# Side chains at the interface: a minibinder for a phage P1-related protein

The target, a bacterial phage P1-related protein or one domain of it: MNEATDWLPPLVLFRDYDGDWDRYLNALYGWFKQDFIDSKPVFQGKRLGLKRHPLTHGKEATFWHMISEGKDEASRTPDFRRCERIRWPRPVIEHNEAPKVKWWVSVKRNENRIHIWLEDEDYIVVLADRKGFLLPWTAFLITREHTRRKLRKEYEAYWKNRPQKG

The starting design, an 82-residue minibinder: MSREERELAERKRRAKELVREFASLVERGEYNDEIVEEYGRRIKALVKGLMVQILLVKAKSYARKGDKEEILKGLKELEAEI

Predicted structure:
């Protein structure tokens, strides 16, 4: 067993819920609550917050974004690969300095975006850093090579002139 | 009204018609997996929005289980969301 990723929980599979979407969605939200609401992840000594409002059908926008993909709200669709990994963001955030995990910061508009990349799984978690207030922003699988190359270049550029670790 | 707004309204109207057609088939017990997939594909192509897509996935999952009452409930929710 690879100790570098033995903290990664198993996938939450739709087939384990007898094709019952309501049971599946409730299970996904239950895990999201446990991992981000009932307790808070810690990134390098900083506890994450969570934007709780507005709610859509009783759940936070962050939750909906974590189980779906799309460039904007109009194009968003559920993404079973993201659903299955609902439990991955929290341990990836907390193991950000593990050997198989890469992290870096990029600047978007008026805030830093912290990227935490489990490269062997092509899985990335993004946090918003709003002047030291950290929020989970999104998490997704990297499915295209040009995206992987872009992210690797960002990672390398960030660490090129900095002390090691990332 | 802009061209884009007219096209969206038309797609929504057509999608609601497809949902009602599908519901009618389910009501009569005249459906199978192929019909479920075809209606699902046609509706998905016409309308966007996360909640609409979630409700479409739900309706299809119950249709595969053969749960008539849950299919009809899901289609009613889907139509209202479109």
């Amino acid at each position: 067993m690879n100790e570098a990723t033995d903290w990664l929980p198993p996938l939450v599979l739709f087939r384990d819920y007898d094709g019952d979407w309501d049971r599946y969605l409730n299970a996904l939200y239950g895990w999201f609550k446990q991992d981000f609401i009932d307790s808070k992840p810690v990134f390098q000594g900083k506890r994450l917050g969570l934007k709780r409002h507005p709610l859509t059908h009783g759940k936070e926008a962050t939750f909906w974004h974590m189980i779906s993909e799309g460039k904007d709200e109009a194009s968003r669709t559920p993404d079973f690969r993201r659903c299955e990994r609902i439990r991955w963001p929290r341990p990836v955030i907390e193991h950000n300095e593990a050997p198989k995990v890469k992290w870096w910061v990029s600047v978007k508009r008026n805030e830093n975006r912290i990227h935490i990349w489990l490269e062997d799984e092509d899985y990335i978690v993004v946090l918003a850093d709003r002047k030291g207030f950290l929020l989970p922003w999104t998490a997704f699988l990297i499915t295209r090579e040009h995206t992987r190359r872009k992210l690797r270049k960002e990672y390398e550029a960030y660490w090129k002139n900095r002390p090691q670790k990332g | 009204m802009s061209r884009e707004e007219r096209e969206l309204a038309e797609r929504k109207r057509r999608a609601k018609e497809l949902v009602r057609e599908f519901a009618s088939l389910v009501e009569r017990g005249e459906y199978n997996d192929e019909i479920v997939e075809e209606y699902g594909r046609r509706i998905k192509a016409l309308v966007k929005g996360l909640m609409v897509q979630i409700l479409l996935v739900k309706a299809k999952s119950y249709a595969r289980k053969g749960d008539k009452e849950e299919i009809l409930k899901g289609l009613k929710e889907l139509e209202a969301e479109i």

The binder lays helix 3 across a site that includes target Phe14, Trp21, Trp64, Pro78 and Phe80. Around these nonpolar residues, the target presents acidic Asp18, Asp20 and Asp22, a loop carrying Thr56 and His57, and a loop stretch from Glu73 to Thr77.

All structures and outcomes here are computed, and none has been confirmed by experiment. Each trial alters the baseline, the best binder so far, and is compared with it.

## 1. p.Gln53Asn

Binder Gln53, in helix 3, rests against target Thr77. What do you predict p.Gln53Asn does to complex formation?

Result: Complex formation is predicted to be about the same, so the baseline stays. Asn53 keeps that contact and hydrogen-bonds to the backbone of target Arg76, while binder Lys65 reaches target Asp18 and Gly19. Added contacts need not bring an advantage.

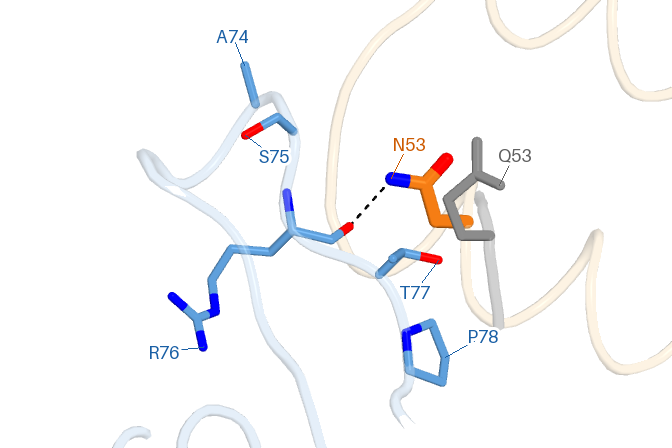
Close-up of p.Gln53Asn, with the old side chain gray, the new one orange and target residues, including Arg76 and Thr77, blue. Only one of the repeated predictions is pictured each time, with dashes for its possible hydrogen bonds; the text goes by what most predictions agree on, which may be fewer bonds.

## 2. p.Leu50Arg and p.Tyr62His

In helix 3, binder Leu50 nestles among target Trp64, Ser68, Arg76 and Thr77, and binder Tyr62 hydrogen-bonds to target Asp20. Do these substitutions strengthen the binder's hold?

Result: No, predicted binding is far weaker, and the variant cannot be placed reliably. A charge in leucine's partly nonpolar niche is a plausible cause, though His62 may contribute.

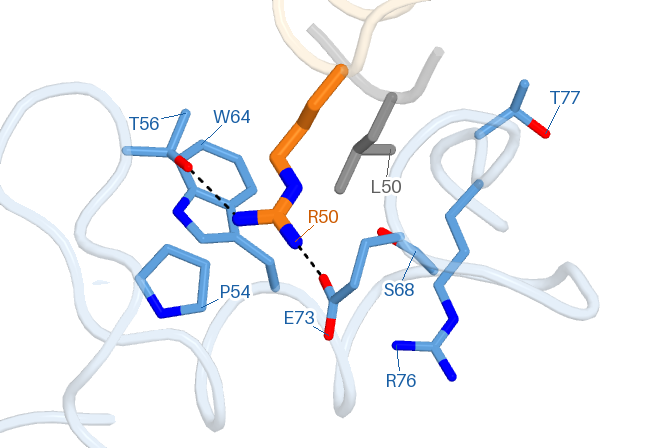
The p.Leu50Arg substitution with target Trp64, Ser68, Arg76 and Thr77.

## 3. p.Gln53Asn and p.Ile71Ala

Binder Gln53 touches target Thr77, whereas binder Ile71, in helix 4, has no consistent target contact. Is binding lost with this pair?

Result: No, predicted binding improves, and both substitutions enter the baseline. Asn53 again bonds to the backbone of target Arg76, and binder Lys65 meets target Gly19. Since p.Gln53Asn alone changes little, the gain points to Ala71, at least alongside Asn53. Ala71 makes no regular target contact, so the contacts leave its effect unexplained.

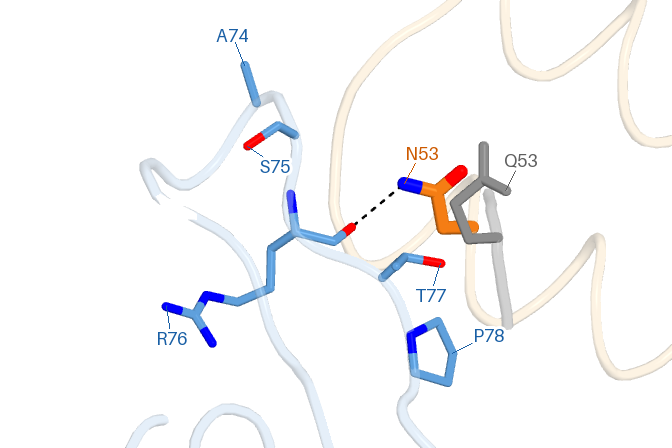
The p.Gln53Asn substitution with target Ala74 through Pro78.

## 4. p.Ser61His

Binder Ser61, in helix 3, sits against target Phe14. Is p.Ser61His predicted to strengthen or weaken binding?

Result: It is predicted to weaken it greatly, and no dependable arrangement of the complex emerges. Histidine's ring is probably too large for the space serine occupies.

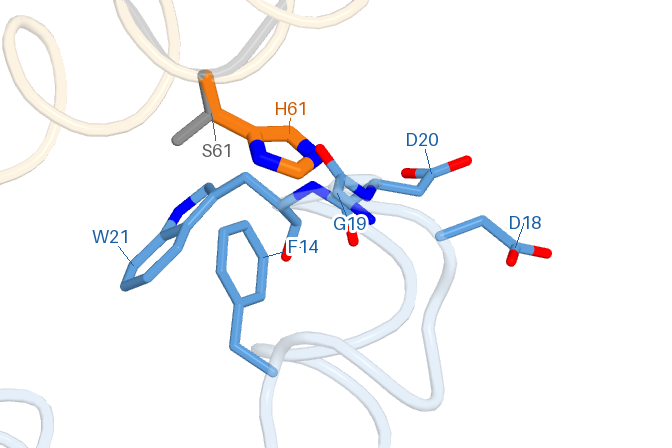
The p.Ser61His variant laid onto the earlier design's pose, with target Phe14 and Asp18 through Trp21.

## 5. p.Met51Trp and p.Tyr62Leu

Binder Met51, in helix 3, touches target Thr56, His57 and Trp64. Binder Tyr62 hydrogen-bonds to target Asp20 and the Asp22 backbone. A colleague expects this variant to bind more poorly than the baseline. Do you agree?

Result: The prediction sides with the colleague. Trp51 hydrogen-bonds to target His57 but leaves Thr56, and binder Leu62 has no lasting target contact. Leucine cannot replace tyrosine's hydrogen bonds, which may explain the decline, but the bulky tryptophan could also matter.

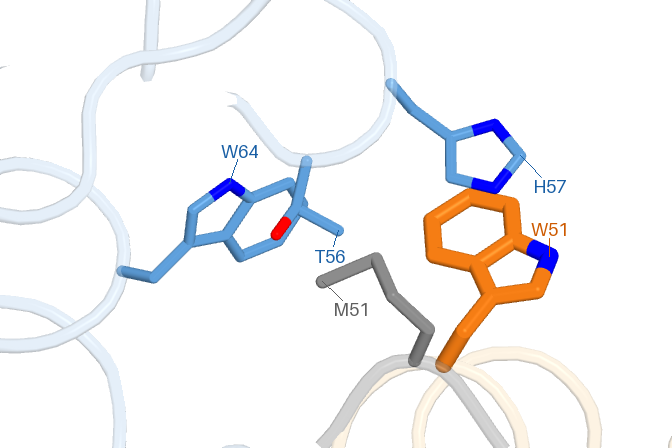
The p.Met51Trp substitution with target Thr56, His57 and Trp64.

## 6. p.Met51Gln and p.Tyr62Met

We start again from binder Met51, against target Thr56, His57 and Trp64, and binder Tyr62, bonded to target Asp20 and Asp22. If this variant were made, would it lose its grip?

Result: No, its predicted grip is about the same, and the baseline stands. Gln51 hydrogen-bonds to target His57 while giving up Thr56 and Trp64. Binder Met62 still lies against target Asp20. Gains and losses may cancel, and tyrosine's hydrogen bonds appear dispensable in this combination.

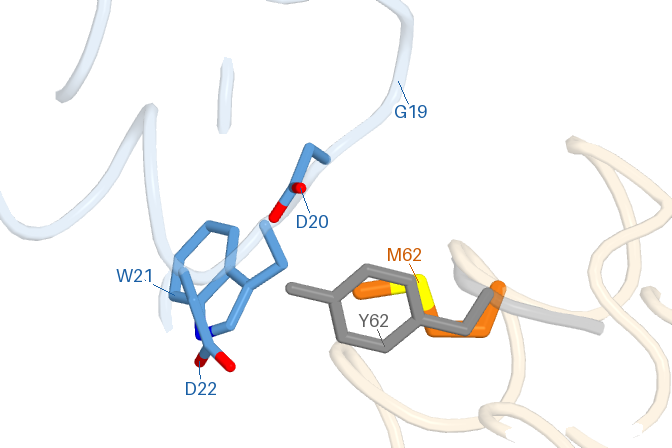
The p.Tyr62Met substitution with target Gly19 through Asp22.

## 7. p.Asn53Thr

Binder Asn53 bonds to the backbone of target Arg76 and touches Thr77. How should p.Asn53Thr affect complex formation?

Result: Complex formation is predicted to be strongly disfavoured, with the binder's placement uncertain. Asparagine and glutamine both suit this position, so threonine may lack the reach of their amides. Its branching near the backbone is also less suited to a helix.

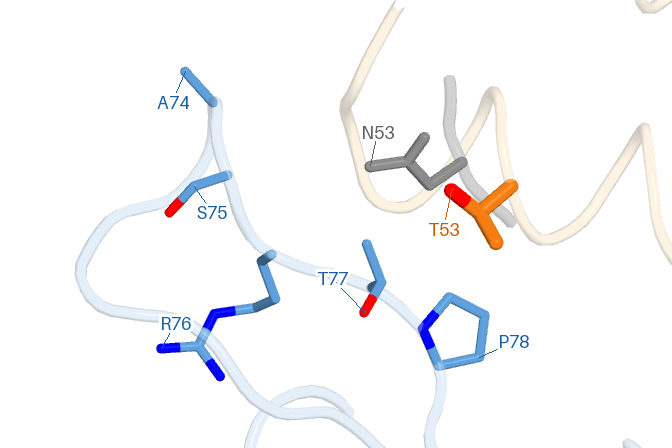
The p.Asn53Thr substitution with target Ala74 through Pro78.

## 8. p.Lys48Ser and p.Tyr62Gln

Binder Lys48, in the loop before helix 3, leans on target Ala74, while binder Tyr62 bonds to target Asp20 and Asp22. Does this pair strengthen the hold?

Result: No, computed binding becomes much weaker. Ser48 still touches target Ala74, but binder Gln62 finds no stable partner, and binder Met51 loses target Trp64. Lost contact at position 62 is the likelier cause, although neither substitution is tested alone.

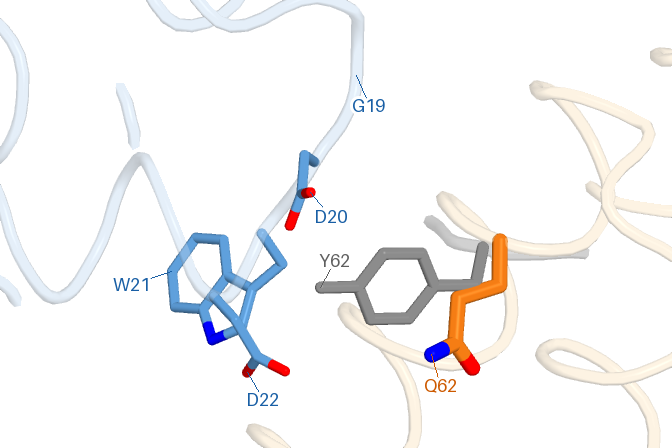
The p.Tyr62Gln substitution with target Gly19 through Asp22.

## 9. p.Lys44Leu and p.Lys48Tyr

Binder Lys44, in helix 2, touches target Thr77, and binder Lys48 touches target Ala74. Is binding lost when they become leucine and tyrosine?

Result: Yes, predicted binding falls sharply, leaving no trustworthy model of the complex. Flexible, charged lysines may suit this target loop better than more hydrophobic residues, but we cannot tell which substitution matters.

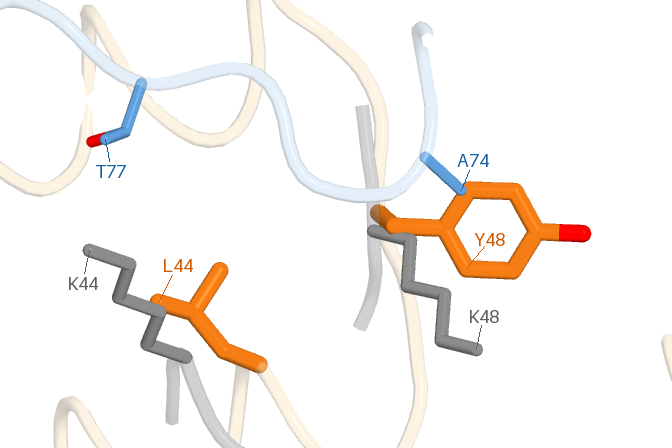
The p.Lys48Tyr and p.Lys44Leu substitutions with target Ala74 and Thr77.

## 10. p.Val36Ile and p.Glu70Lys

Binder Val36, in helix 2, makes no regular target contact. Binder Glu70, in helix 4, lies near target Asp22. Is this variant predicted to strengthen or weaken binding?

Result: It is predicted to strengthen it, and both substitutions are carried forward. Lys70 forms a salt bridge with target Asp20, and binder Tyr62 gains contact with target Trp21. Turning repulsion into attraction at this acidic patch probably helps, though binder Ile36, still without a consistent target partner, could contribute indirectly.

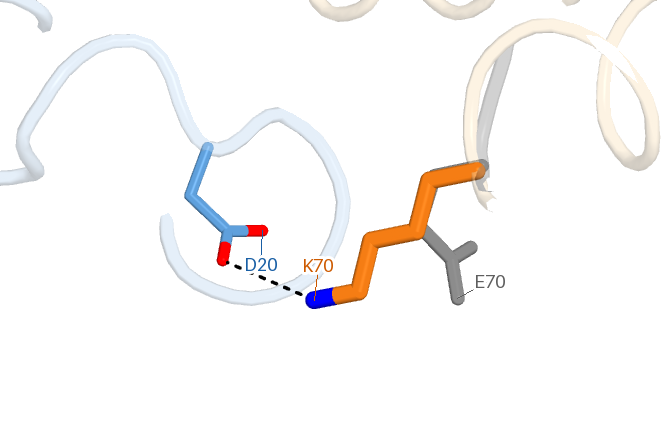
The p.Glu70Lys substitution with target Asp20.

## 11. p.Met51Gly

Binder Met51 lies against target Thr56, His57 and Trp64. Our colleague thinks p.Met51Gly binds more poorly than the baseline. What is your opinion?

Result: It is predicted to bind far more strongly and becomes the baseline. Gly51 only grazes target Thr56 and His57, but binder Leu50 now reaches target Thr56, and binder Ile54 and Leu55 meet target His57. Removing the side chain seems to let its neighbours settle against this loop, even though Leu50 gives up target Thr77 and Ile54 gives up target Trp21.

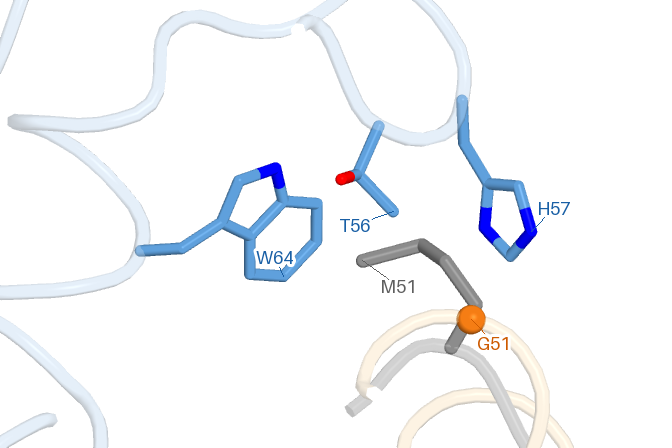
The p.Met51Gly substitution with target Thr56, His57 and Trp64.

## 12. p.Val19Thr and p.Leu50Phe

Binder Val19, in helix 1, has no persistent target contact. Binder Leu50 touches target Thr56, Trp64 and Arg76 and shares a backbone hydrogen bond with Glu73. Would this variant lose its grip?

Result: Yes, its grip is expected to loosen. Phe50 adds contact with target Ser68 and Thr77, yet the backbone bond disappears, as does a hydrogen bond between binder Glu81 and target His57. The larger ring may shift the binder, while Thr19 could affect the binder's own fold.

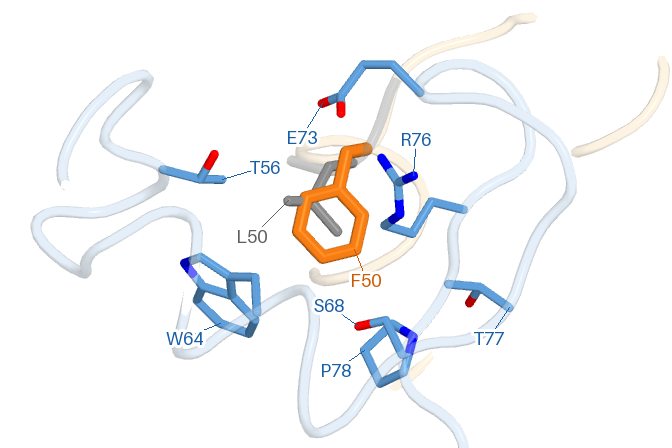
The p.Leu50Phe substitution with target Thr56, Trp64, Ser68 and Glu73.

## 13. p.Leu50Phe and p.Gly74Ala

Binder Leu50 engages target Thr56, Trp64, Glu73 and Arg76, whereas binder Gly74, in helix 4, has no consistent target partner. What do you predict for complex formation with this pair?

Result: Complex formation is predicted to be disfavoured. Phe50 makes the same contacts as before, and the same hydrogen bonds vanish, although binder Asn53 gains one to the backbone of target Ala74. A repeated decline with different companion substitutions suggests that phenylalanine is responsible.

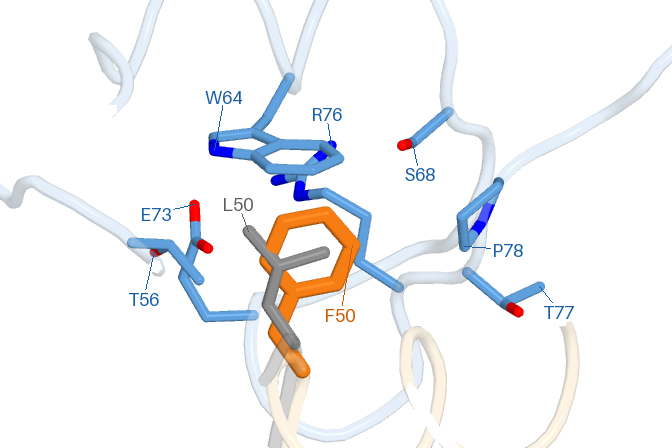
The p.Leu50Phe substitution with target Trp64, Glu73, Arg76 and Thr77.

## 14. p.Ile54Leu and p.Glu81Asp

Binder Ile54, in helix 3, fits against target His57, Trp64 and Pro78. Binder Glu81, in helix 4, hydrogen-bonds to target His57. Do these substitutions strengthen the hold?

Result: No, modelled binding is far weaker. Leu54 keeps the same partners, but Asp81 loses the hydrogen bond, binder Leu55 leaves target His57, and binder Tyr62 leaves target Trp21. Aspartate may be too short, and leucine's different branching may reseat the helix.

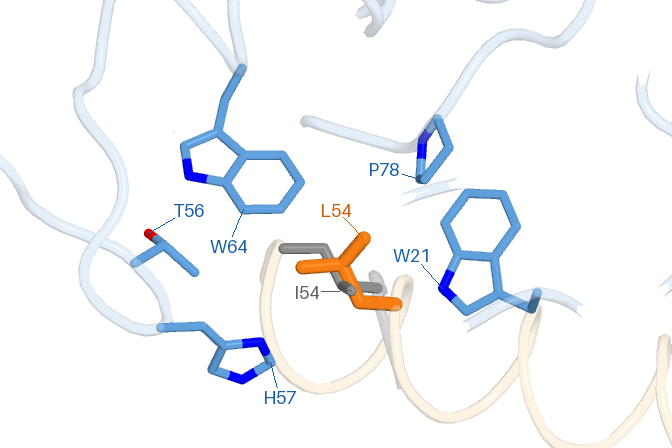
The p.Ile54Leu substitution with target His57, Trp64 and Pro78.

## 15. p.Val57Asn and p.Tyr62Arg

Binder Val57, in helix 3, sits among target Trp21, Pro78 and Phe80, and binder Tyr62 engages target Asp20, Trp21 and Asp22. Is binding lost with this pair?

Result: Yes, predicted binding declines steeply. Arg62 forms a salt bridge with target Asp22, but binder Lys58 loses its own. Binder Asn57 retains only target Trp21. The exchanged salt bridge probably adds little, while a polar amide seems ill suited to valine's nonpolar surroundings.

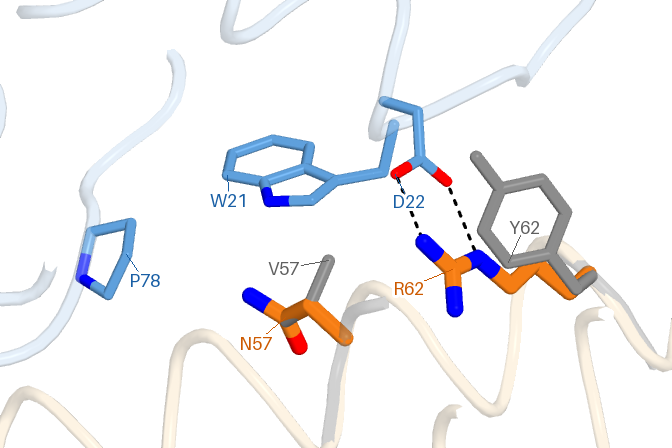
The p.Tyr62Arg and p.Val57Asn substitutions with target Trp21, Asp22 and Pro78, the old binder laid onto the new pose.

## 16. p.Asn53Glu

Binder Asn53 touches target Arg76 and Thr77 and bonds to the Arg76 backbone. Is p.Asn53Glu predicted to strengthen or weaken binding?

Result: It is predicted to weaken it severely. Glu53 hydrogen-bonds to target Thr77 instead, and binder Ile54 loses target Pro78. Because similarly sized glutamine is tolerated in the starting design, the negative charge or missing hydrogen-bond donor is a likelier problem than length.

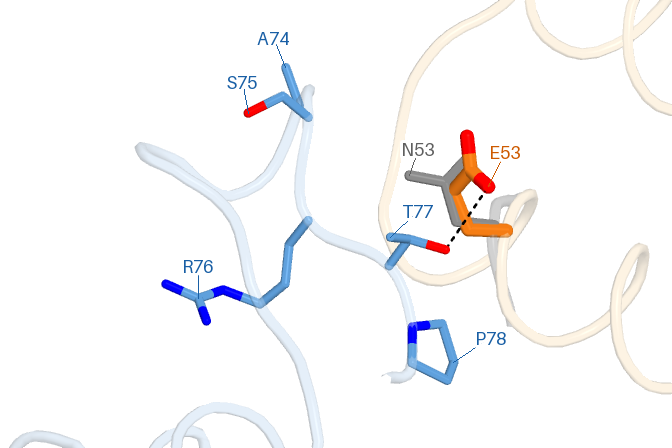
The p.Asn53Glu substitution with target Ala74 through Pro78.

## 17. p.Gly51Pro and p.Ile54Leu

Binder Gly51 brushes target Thr56 and His57, and binder Ile54 contacts target His57, Trp64 and Pro78. Does this variant bind more poorly than the baseline, as our colleague suspects?

Result: Yes, it is predicted to bind much more poorly. Pro51 only skims target Thr56, and binder Leu54, Leu55 and Glu81 all lose target His57. Proline may distort the start of helix 3, but Leu54 also features in trial 14's large decline, so either could be responsible.

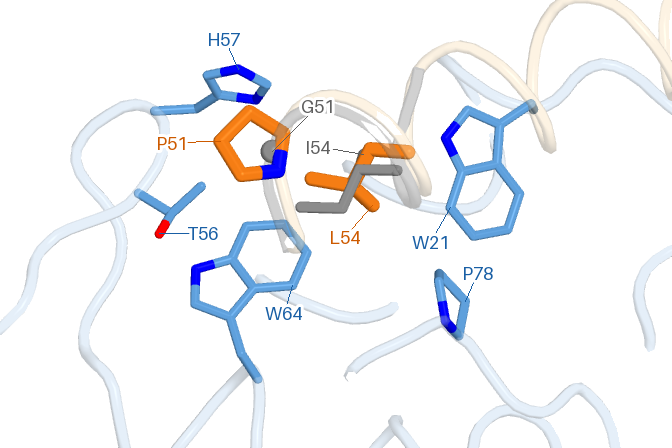
The p.Ile54Leu and p.Gly51Pro substitutions with target Thr56, His57, Trp64 and Pro78.

## What this target wants

The best design overall: MSREERELAERKRRAKELVREFASLVERGEYNDEIIEEYGRRIKALVKGLGVNILLVKAKSYARKGDKEKALKGLKELEAEI

It carries p.Val36Ile, p.Met51Gly, p.Gln53Asn, p.Glu70Lys and p.Ile71Ala. Its interface is modelled with confidence, and it is predicted to bind far better than the start.

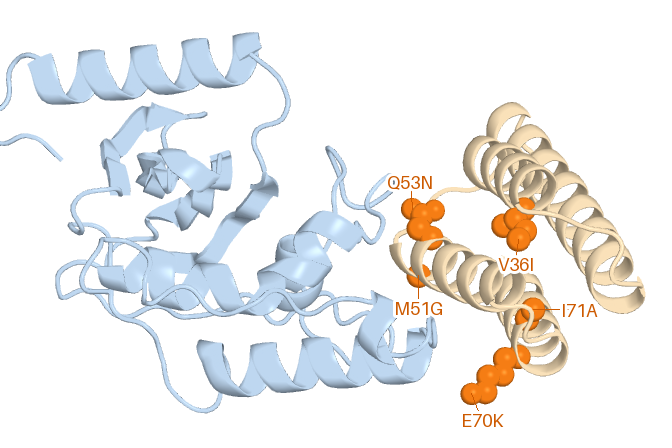
The whole final complex, with the target pale blue, the binder pale orange and side chains that differ from the start as orange spheres.

The predictions favour an interface carried by binder helix 3, with aliphatic Leu50, Ile54 and Val57 against the target's tryptophans and Pro78. They favour small residues where room seems limited, at binder Gly51 and Ser61, and a neutral amide at position 53. Backbone hydrogen bonds tie binder Gly49 and Leu50 to target Ala74 and Glu73.

Facing the target's acidic patch, the favoured design has binder Lys58, Lys65 and Lys70, together with Tyr62, although methionine is tolerated there in one pairing. Binder Ile54, Leu55 and Glu81 engage target His57, and binder Ala71 appears to help indirectly.

The predictions argue against histidine at binder position 61, threonine or glutamate at 53, and probably phenylalanine at 50. Arginine at 50, proline at 51, leucine at 54, asparagine at 57, aspartate at 81 and replacements of Lys44 or Lys48 also deserve caution, though each is seen only alongside another substitution.